The target was a PRC-barrel domain-containing protein from Streptomyces, possibly a single domain of it. Its site comprised short stretches of strand and adjoining loops toward the C-terminus.

Target sequence: MLFSEARGRPVIDLATAEAVGTISTCTLAGSPARITGLRLKAKGRARPEVDWDRIHAFGSDAVTVDAGDRIRDERDIEPSDPAHSRHDPLDKPVLAETGAGGGTLMDIDFDEATGEVRHLITTDGRITGDHLLEVGSYATIVTD

The starting design was a 71-residue minibinder: RRSRLLSSLPLERGNKYYEFYLFQRSNGELVVLYIVVEDDEFTFGAVVGDDDLDEDFKDIIEEILDELENQ

Predicted complex (target, then binder):
């Protein structure tokens, strides 16, 4: 499914049966190409983030999570936490490891059951997910 | 068989911000991809192996190599 189709879906914590927020954006990692987490829009200044491994079901009407105390605010992630190096890739440049330009990342085609990235959808075309090397602060880096 | 990321290094130096990515290509060749940010402008480039960068980047490449030795 395209990530743009998942935006705005409510995320519901199974423990409380209450909404945590709505899907705003995601984080990616390479090797393997996968969604690592969802970043949510919530009330006020909160910026909840849910790790992919806490998703119970990625439903068409809502995403359910088994989160408990695992929902974190993205602003509070410590530099030593592996999640600190996670970055939102959307609307950012795509570069080959050689420095060649690959357009702008517009959307992500992913498997809602596993989080596997099938394709990166760029202004220059589609890139198969197994070409994803890294997501940095300023660019998504792919191999030729 | 594909290129793989070996390390990355964010660095501030003077009024510039850098991000360096060290990749190993399938043939074993090392590539440094760099991103430079100055005054909200981005530039990108790559260096293969121990190729000549201008003098501004030579110290930075040495710092990346030192970082890799400490990992």
């Amino acid at each position: 499914m395209l990530f743009s189709e998942a935006r705005g879906r409510p995320v519901i914590d199974l423990a409380t049966a209450e909404a945590v927020g709505t899907i705003s954006t995601c984080t990616l990692a390479g090797s393997p190409a996968r969604i690592t987490g969802l970043r949510l829009k919530a009330k006020g200044r909160a910026r909840p983030e849910v790790d992919w491994d806490r998703i119970h079901a990625f439903g068409s009407d809502a995403v359910t999570v088994d989160a408990g105390d695992r929902i974190r605010d993205e602003r509070d992630i410590e530099p030593s936490d592996p999640a600190h190096s996670r970055h939102d890739p959307l609307d950012k440049p795509v570069l080959a490891e050689t420095g060649a330009g690959g357009g702008t990342l517009m959307d992500i085609d992913f498997d809602e059951a596993t989080g596997e990235v099938r394709h990166l959808i760029t202004t220059d075309g589609r890139i198969t997910g197994d070409h994803l090397l890294e997501v940095g602060s300023y660019a998504t880096i792919v191999t030729d | 068989r594909r290129s793989r990321l070996l390390s990355s290094l964010p660095l501030e130096r003077g009024n510039k911000y850098y991000e360096f990515y060290l990749f190993q290509r399938s043939n074993g060749e090392l590539v440094v991809l760099y991103i430079v940010v100055e005054d909200d402008e981005f530039t990108f480039g790559a260096v293969v192996g121990d190729d000549d960068l201008d003098e501004d980047f030579k110290d930075i490449i040495e710092e990346i190599l030192d970082e890799l030795e400490n990992q």

The binder faced the site with a four-stranded sheet. Nothing was measured: all structures and outcomes here were computed predictions.

## Mutant 1: R4H, F23Y

Against the target, R4H with F23Y was predicted to perform worse than the starting design, which remained the working design. No reliable pose emerged. Binder Arg4 had made no steady contact, whereas Phe23 had lain against target Glu97, Leu133 and Ile141. An added hydroxyl may have suited that largely nonpolar patch poorly, though neither substitution was tested alone.

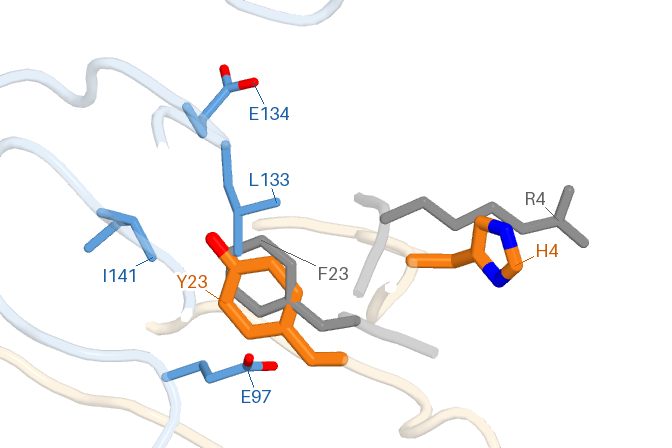
F23Y and R4H near target Glu97, Leu133 and Ile141, with old side chains gray, new ones orange and target residues blue. Each close-up shows one of several predicted models, with close polar atoms joined by dashes; the description keeps to bonds found in a majority of the models.

## Mutant 2: S3T, S26K, I35F, T43S

With S3T, S26K, I35F and T43S, predicted affinity was higher, and all four were carried forward. Binder Ser3, in a loop, had hydrogen-bonded to target Glu97; Thr3 instead bonded to Thr143 and rested against Glu97, keeping the Leu133 contact. In strand 3, Phe35 traded isoleucine's contact with target Leu95 for Ala139 and Ile141. Positions 26 and 43 made no steady contact, so the gain plausibly came from Thr3 or Phe35.

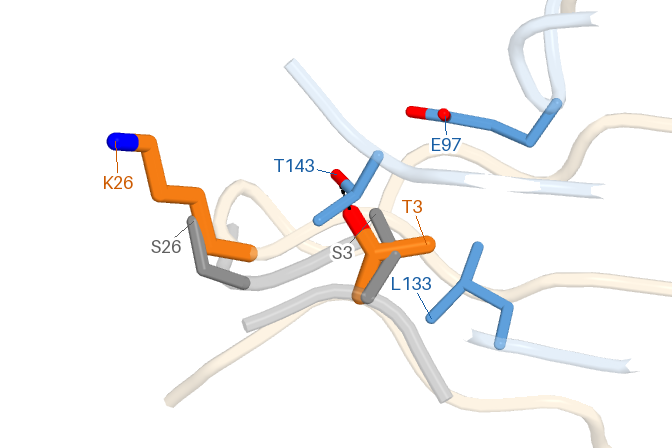
S3T and S26K, shown with target Glu97, Leu133 and Thr143.

## Mutant 3: L33R, A46Y

For L33R with A46Y, computed affinity fell far below the working design's, and the pose became uncertain. Binder Leu33 had touched target Glu97 and Ile141, and Ala46 had sat against Thr98. Charge beside Ile141, or bulk beside Thr98, could have disrupted the fit.

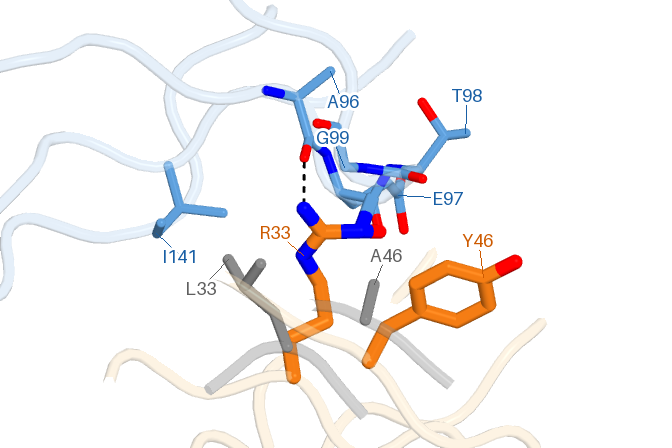
L33R and A46Y, shown with target Glu97, Thr98 and Ile141.

## Mutant 4: R25L

R25L rendered the binder much less potent in the prediction, leaving no dependable pose. Binder Arg25, in strand 2, had formed a salt bridge with target Glu97, which leucine could not supply. As the only substitution, it suggested that this charge pair helped anchor the complex.

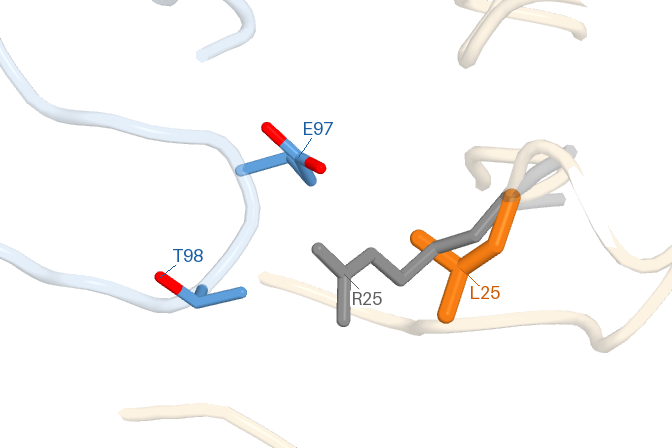
R25L laid onto the earlier pose, beside target Glu97 and Thr98.

## Mutant 5: Y21D, F23Q

The Y21D, F23Q mutant was predicted to perform far worse and could not be placed with confidence. Binder Tyr21 had covered target Glu134 and Ile141, alongside Phe23. Losing both rings probably stripped cover from Ile141, and Asp21 may also have repelled Glu134.

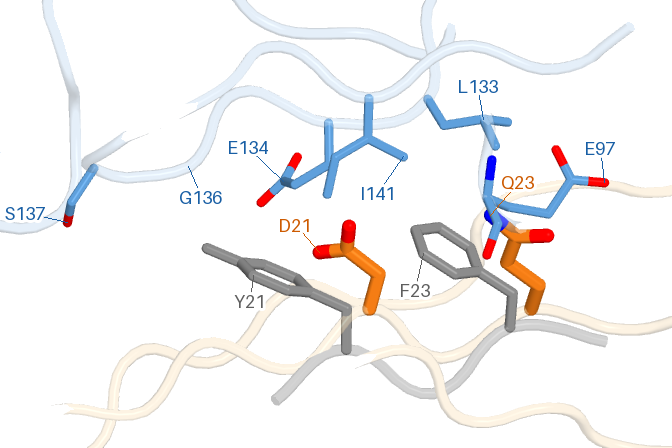
Y21D and F23Q laid onto the earlier pose, near target Leu133, Glu134 and Ile141.

## Mutant 6: E19Q, L33Q

After E19Q and L33Q, modelled affinity appeared much lower, with no settled pose. Binder Glu19 had hydrogen-bonded to both the backbone and side chain of target Ser137. A neutral amide might accept those bonds more weakly, while Gln33 would bring a polar group toward target Ile141.

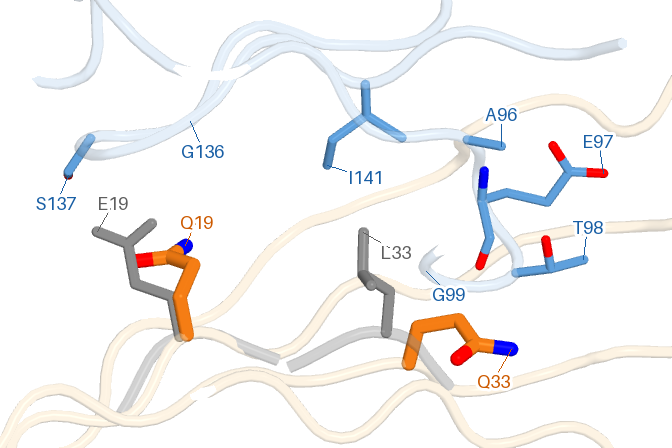
E19Q and L33Q laid onto the earlier pose, near target Glu97, Ser137 and Ile141.

## Mutant 7: E19M, Y21L

Predicted affinity for E19M with Y21L was far lower, and the binder's placement was unresolved. Methionine could not reproduce Glu19's hydrogen bonds to target Ser137, and leucine lacked Tyr21's flat face against target Glu134 and Ile141. Either loss might have sufficed.

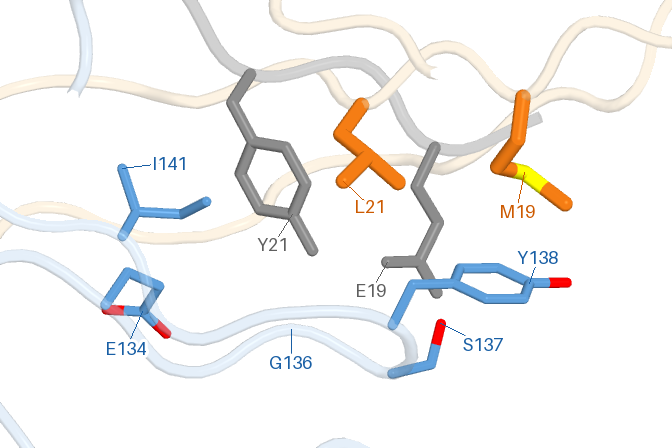
Y21L and E19M, shown with target Glu134, Ser137 and Ile141.

## Mutant 8: L5I, F35Y, V37L, F44L

Together, L5I, F35Y, V37L and F44L made the binder much weaker in the model, without a credible pose. Binder Leu5 had met target Glu134, Phe35 had met Ala139 and Ile141, Val37 Tyr138, and Phe44 Leu95. Though individually conservative, the substitutions reshaped much of the packing surface, and their effects could not be separated.

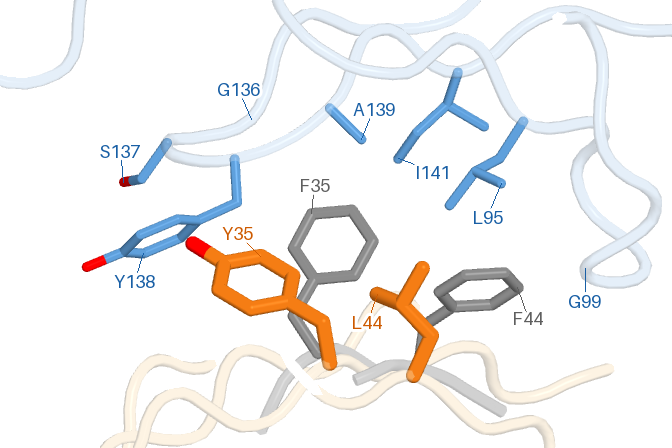
F35Y and F44L laid onto the earlier pose, near target Leu95, Ala139 and Ile141.

## Mutant 9: V31A, F44H

The V31A, F44H mutant was predicted to perform better and became the working design. Binder Val31 had only grazed target Glu97 and Thr98, and Phe44 had leaned on Leu95; neither replacement made steady contact. Elsewhere, binder Leu33 reached target Leu95, and Phe42 reached Pro93 and Ala139. The Thr3 hydrogen bond, Phe35's contact with Ile141 and Ala46's with Thr98 lapsed. These exchanges did not clearly explain the gain.

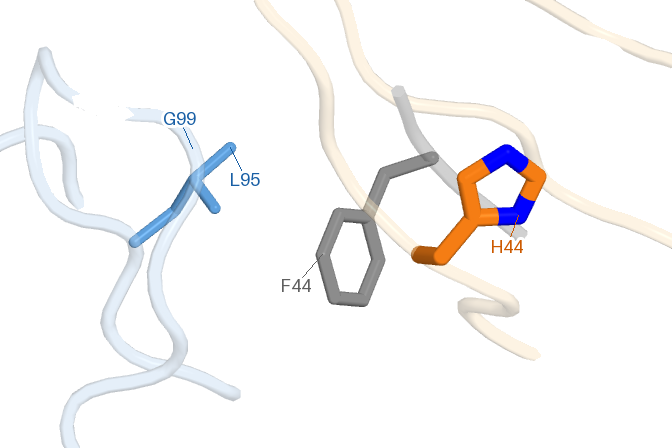
F44H, shown with target Leu95 and Gly99.

## Mutant 10: Y21T, A46L

With Y21T and A46L, expected affinity dropped sharply, and no trustworthy pose remained. Threonine was probably too short to replace binder Tyr21 over target Glu134 and Ile141. Ala46 had only brushed target Gly99, but leucine may have crowded that loop.

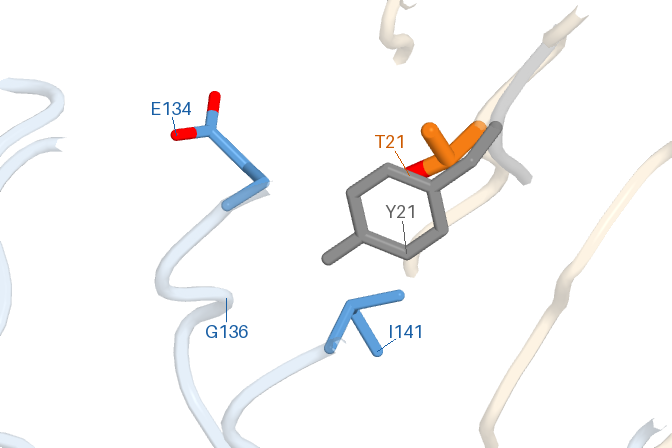
Y21T laid onto the earlier pose, near target Glu134, Gly136 and Ile141.

## Mutant 11: F42W

For F42W, computed affinity was higher, and the substitution was kept. In strand 4, binder Phe42 had contacted target Pro93, Tyr138 and Ala139; Trp42 lay against Ser137 and Tyr138, and the pose shifted. Binder Thr3 regained its bond to target Thr143 and Glu19 settled against Ser137, while Tyr17 and Val37 left Tyr138, and Leu33 left Leu95. The larger ring seemingly helped by reseating the whole sheet.

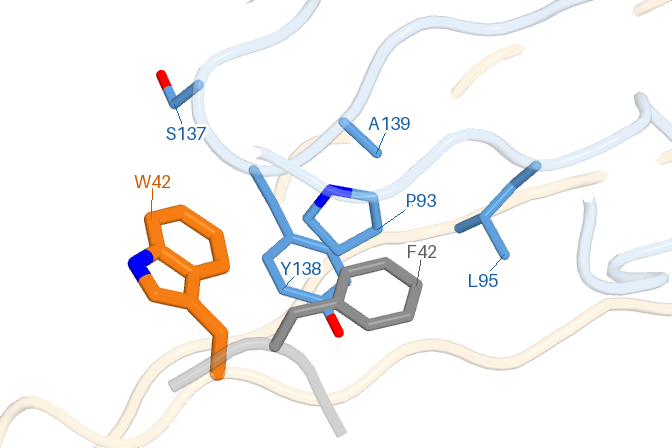
F42W, shown with target Pro93, Ser137, Tyr138 and Ala139.

## Mutant 12: K26Q, S43N, H44F, A46K

K26Q, S43N, H44F and A46K left the binder far less potent in the prediction. Binder positions 26 and 43 had little contact before or after. In the shifted pose, binder His44 had touched target Leu95 and Tyr138 and hydrogen-bonded to the Gly99 backbone; phenylalanine kept the packing but lost the bond. Lys46 bonded to the target's Thr98 backbone, while binder Arg25 and Val48 lost their packing against Glu97 and Thr98, respectively. The new bond apparently did not compensate.

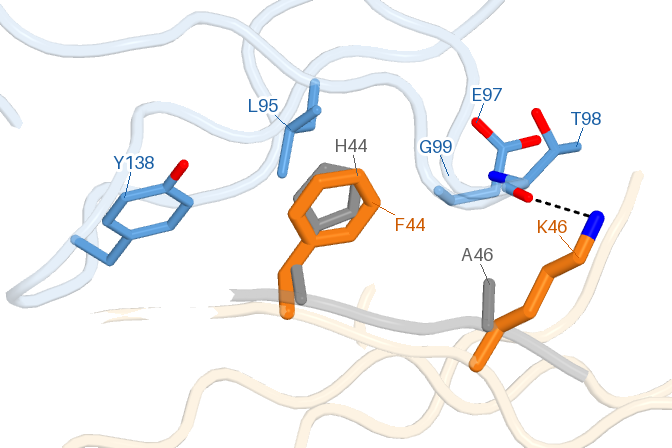
H44F and A46K, shown with target Leu95, Thr98, Gly99 and Tyr138.

## Mutant 13: L5V, E19R

The L5V, E19R mutant was predicted to perform far worse, with no well-defined pose. Valine shortened binder Leu5's reach toward target Glu134. Arginine replaced Glu19's hydrogen-bond acceptors with donors, probably a poor match for target Ser137.

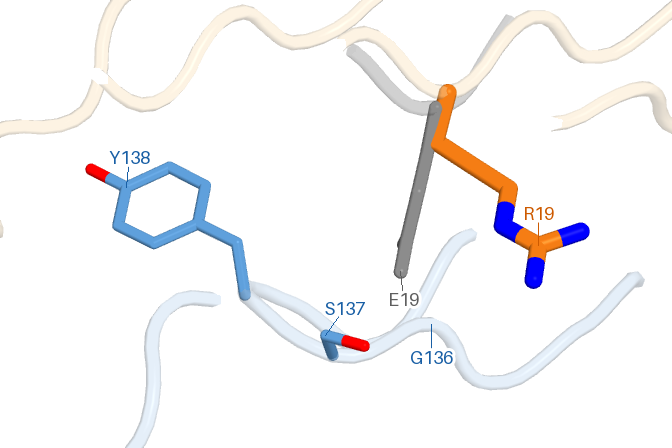
E19R laid onto the earlier pose, near target Gly136, Ser137 and Tyr138.

## Mutant 14: R25T, A31S, L33Y, F35Y

With R25T, A31S, L33Y and F35Y, modelled affinity appeared much lower, and the pose was again doubtful. Threonine could not preserve the salt bridge to target Glu97, which binder Ala31 had merely skimmed. The tyrosines added bulk and polarity where Leu33 met target Ile141 and where Phe35 now nestled among Leu95, Gly136, Tyr138, Ala139 and Ile141. Judging by R25L, losing the bridge could alone have accounted for the decline.

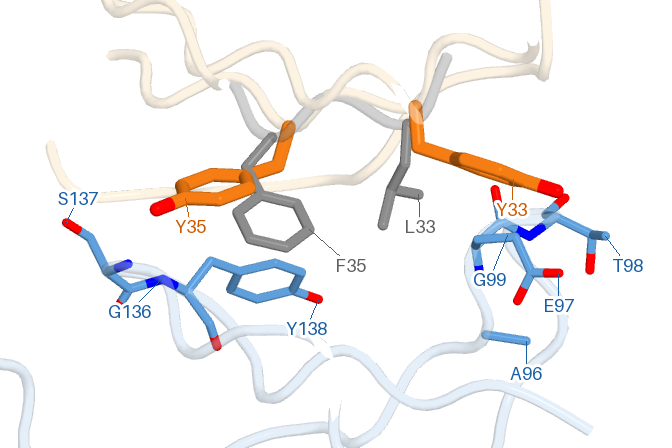
F35Y and L33Y laid onto the earlier pose, near target Glu97, Gly136 and Tyr138.

## Mutant 15: R25E, F35L

Predicted affinity for R25E with F35L was far lower. Binder Glu25 put a negative charge near target Glu97 in place of the salt bridge, and Leu35 retained only Tyr138 from phenylalanine's broad contact. Binder His44 moved from target Tyr138 toward Gly99, and Val48 left Thr98. Repulsion and poorer filling probably both contributed.

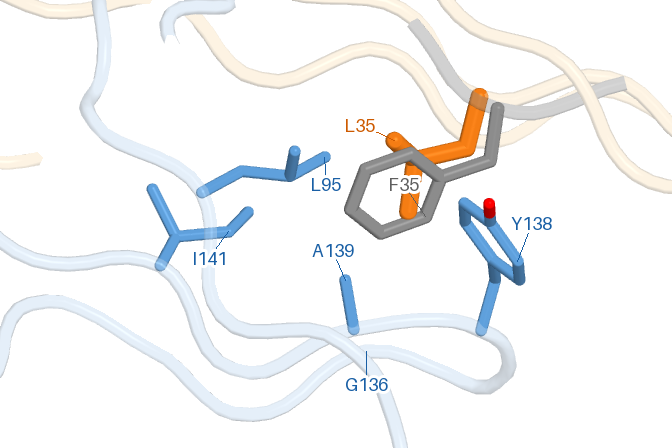
F35L, shown with target Leu95, Tyr138, Ala139 and Ile141.

## Mutant 16: Y21F

Y21F rendered the binder neither more nor less potent in the prediction, and Tyr21 was retained. Phenylalanine lay against target Glu134 and Ile141 as tyrosine had, suggesting that the hydroxyl contributed little.

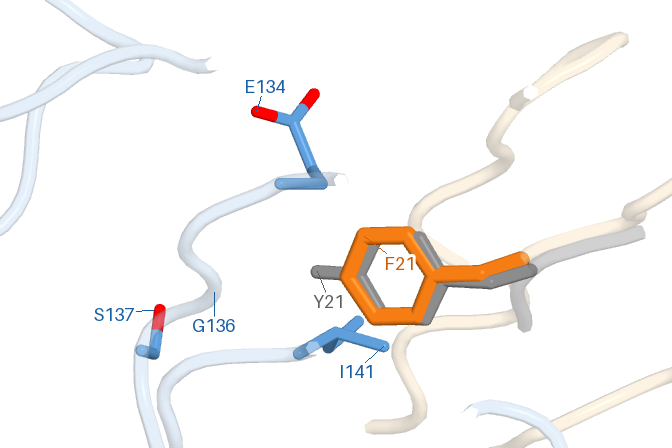
Y21F, shown with target Glu134 and Ile141.

## What the target favored

The best design was mutant 11, carrying S3T, S26K, V31A, I35F, F42W, T43S and F44H. It was predicted to bind far better than the starting design, through a confidently modelled interface.

Final sequence: RRTRLLSSLPLERGNKYYEFYLFQRKNGELAVLYFVVEDDEWSHGAVVGDDDLDEDFKDIIEEILDELENQ

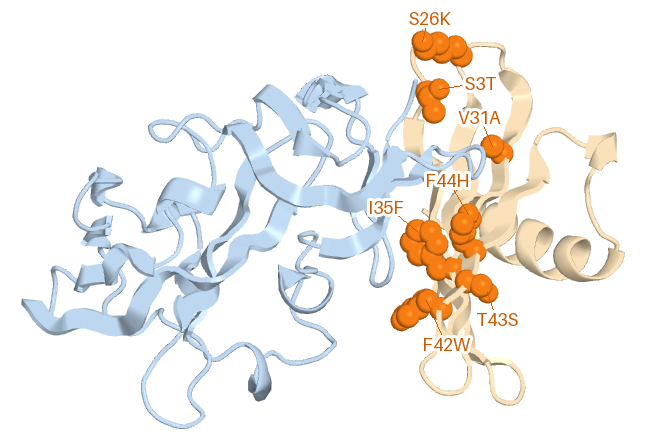
The final complex, with the target pale blue, the binder pale orange and side chains differing from the start as orange spheres.

The predictions favored a nonpolar center around target Ile141, built from binder Tyr21 or Phe21, Phe23, Leu33 and Phe35, with Trp42 against target Ser137 and Tyr138. Polar contacts flanked it: binder Arg25 paired with target Glu97, Glu19 bonded to Ser137, His44 to the Gly99 backbone and Thr3 to Thr143. Only Arg25, Trp42 and the dispensability of the Tyr21 hydroxyl rested on single substitutions; the rest was inferred from combinations and contacts.

The predictions disfavored removing the positive charge at binder position 25 and, less certainly, replacing Glu19, losing the ring at 21, adding polarity at 23, 33 or 35, or enlarging Ala46 beside the target's Thr98 loop.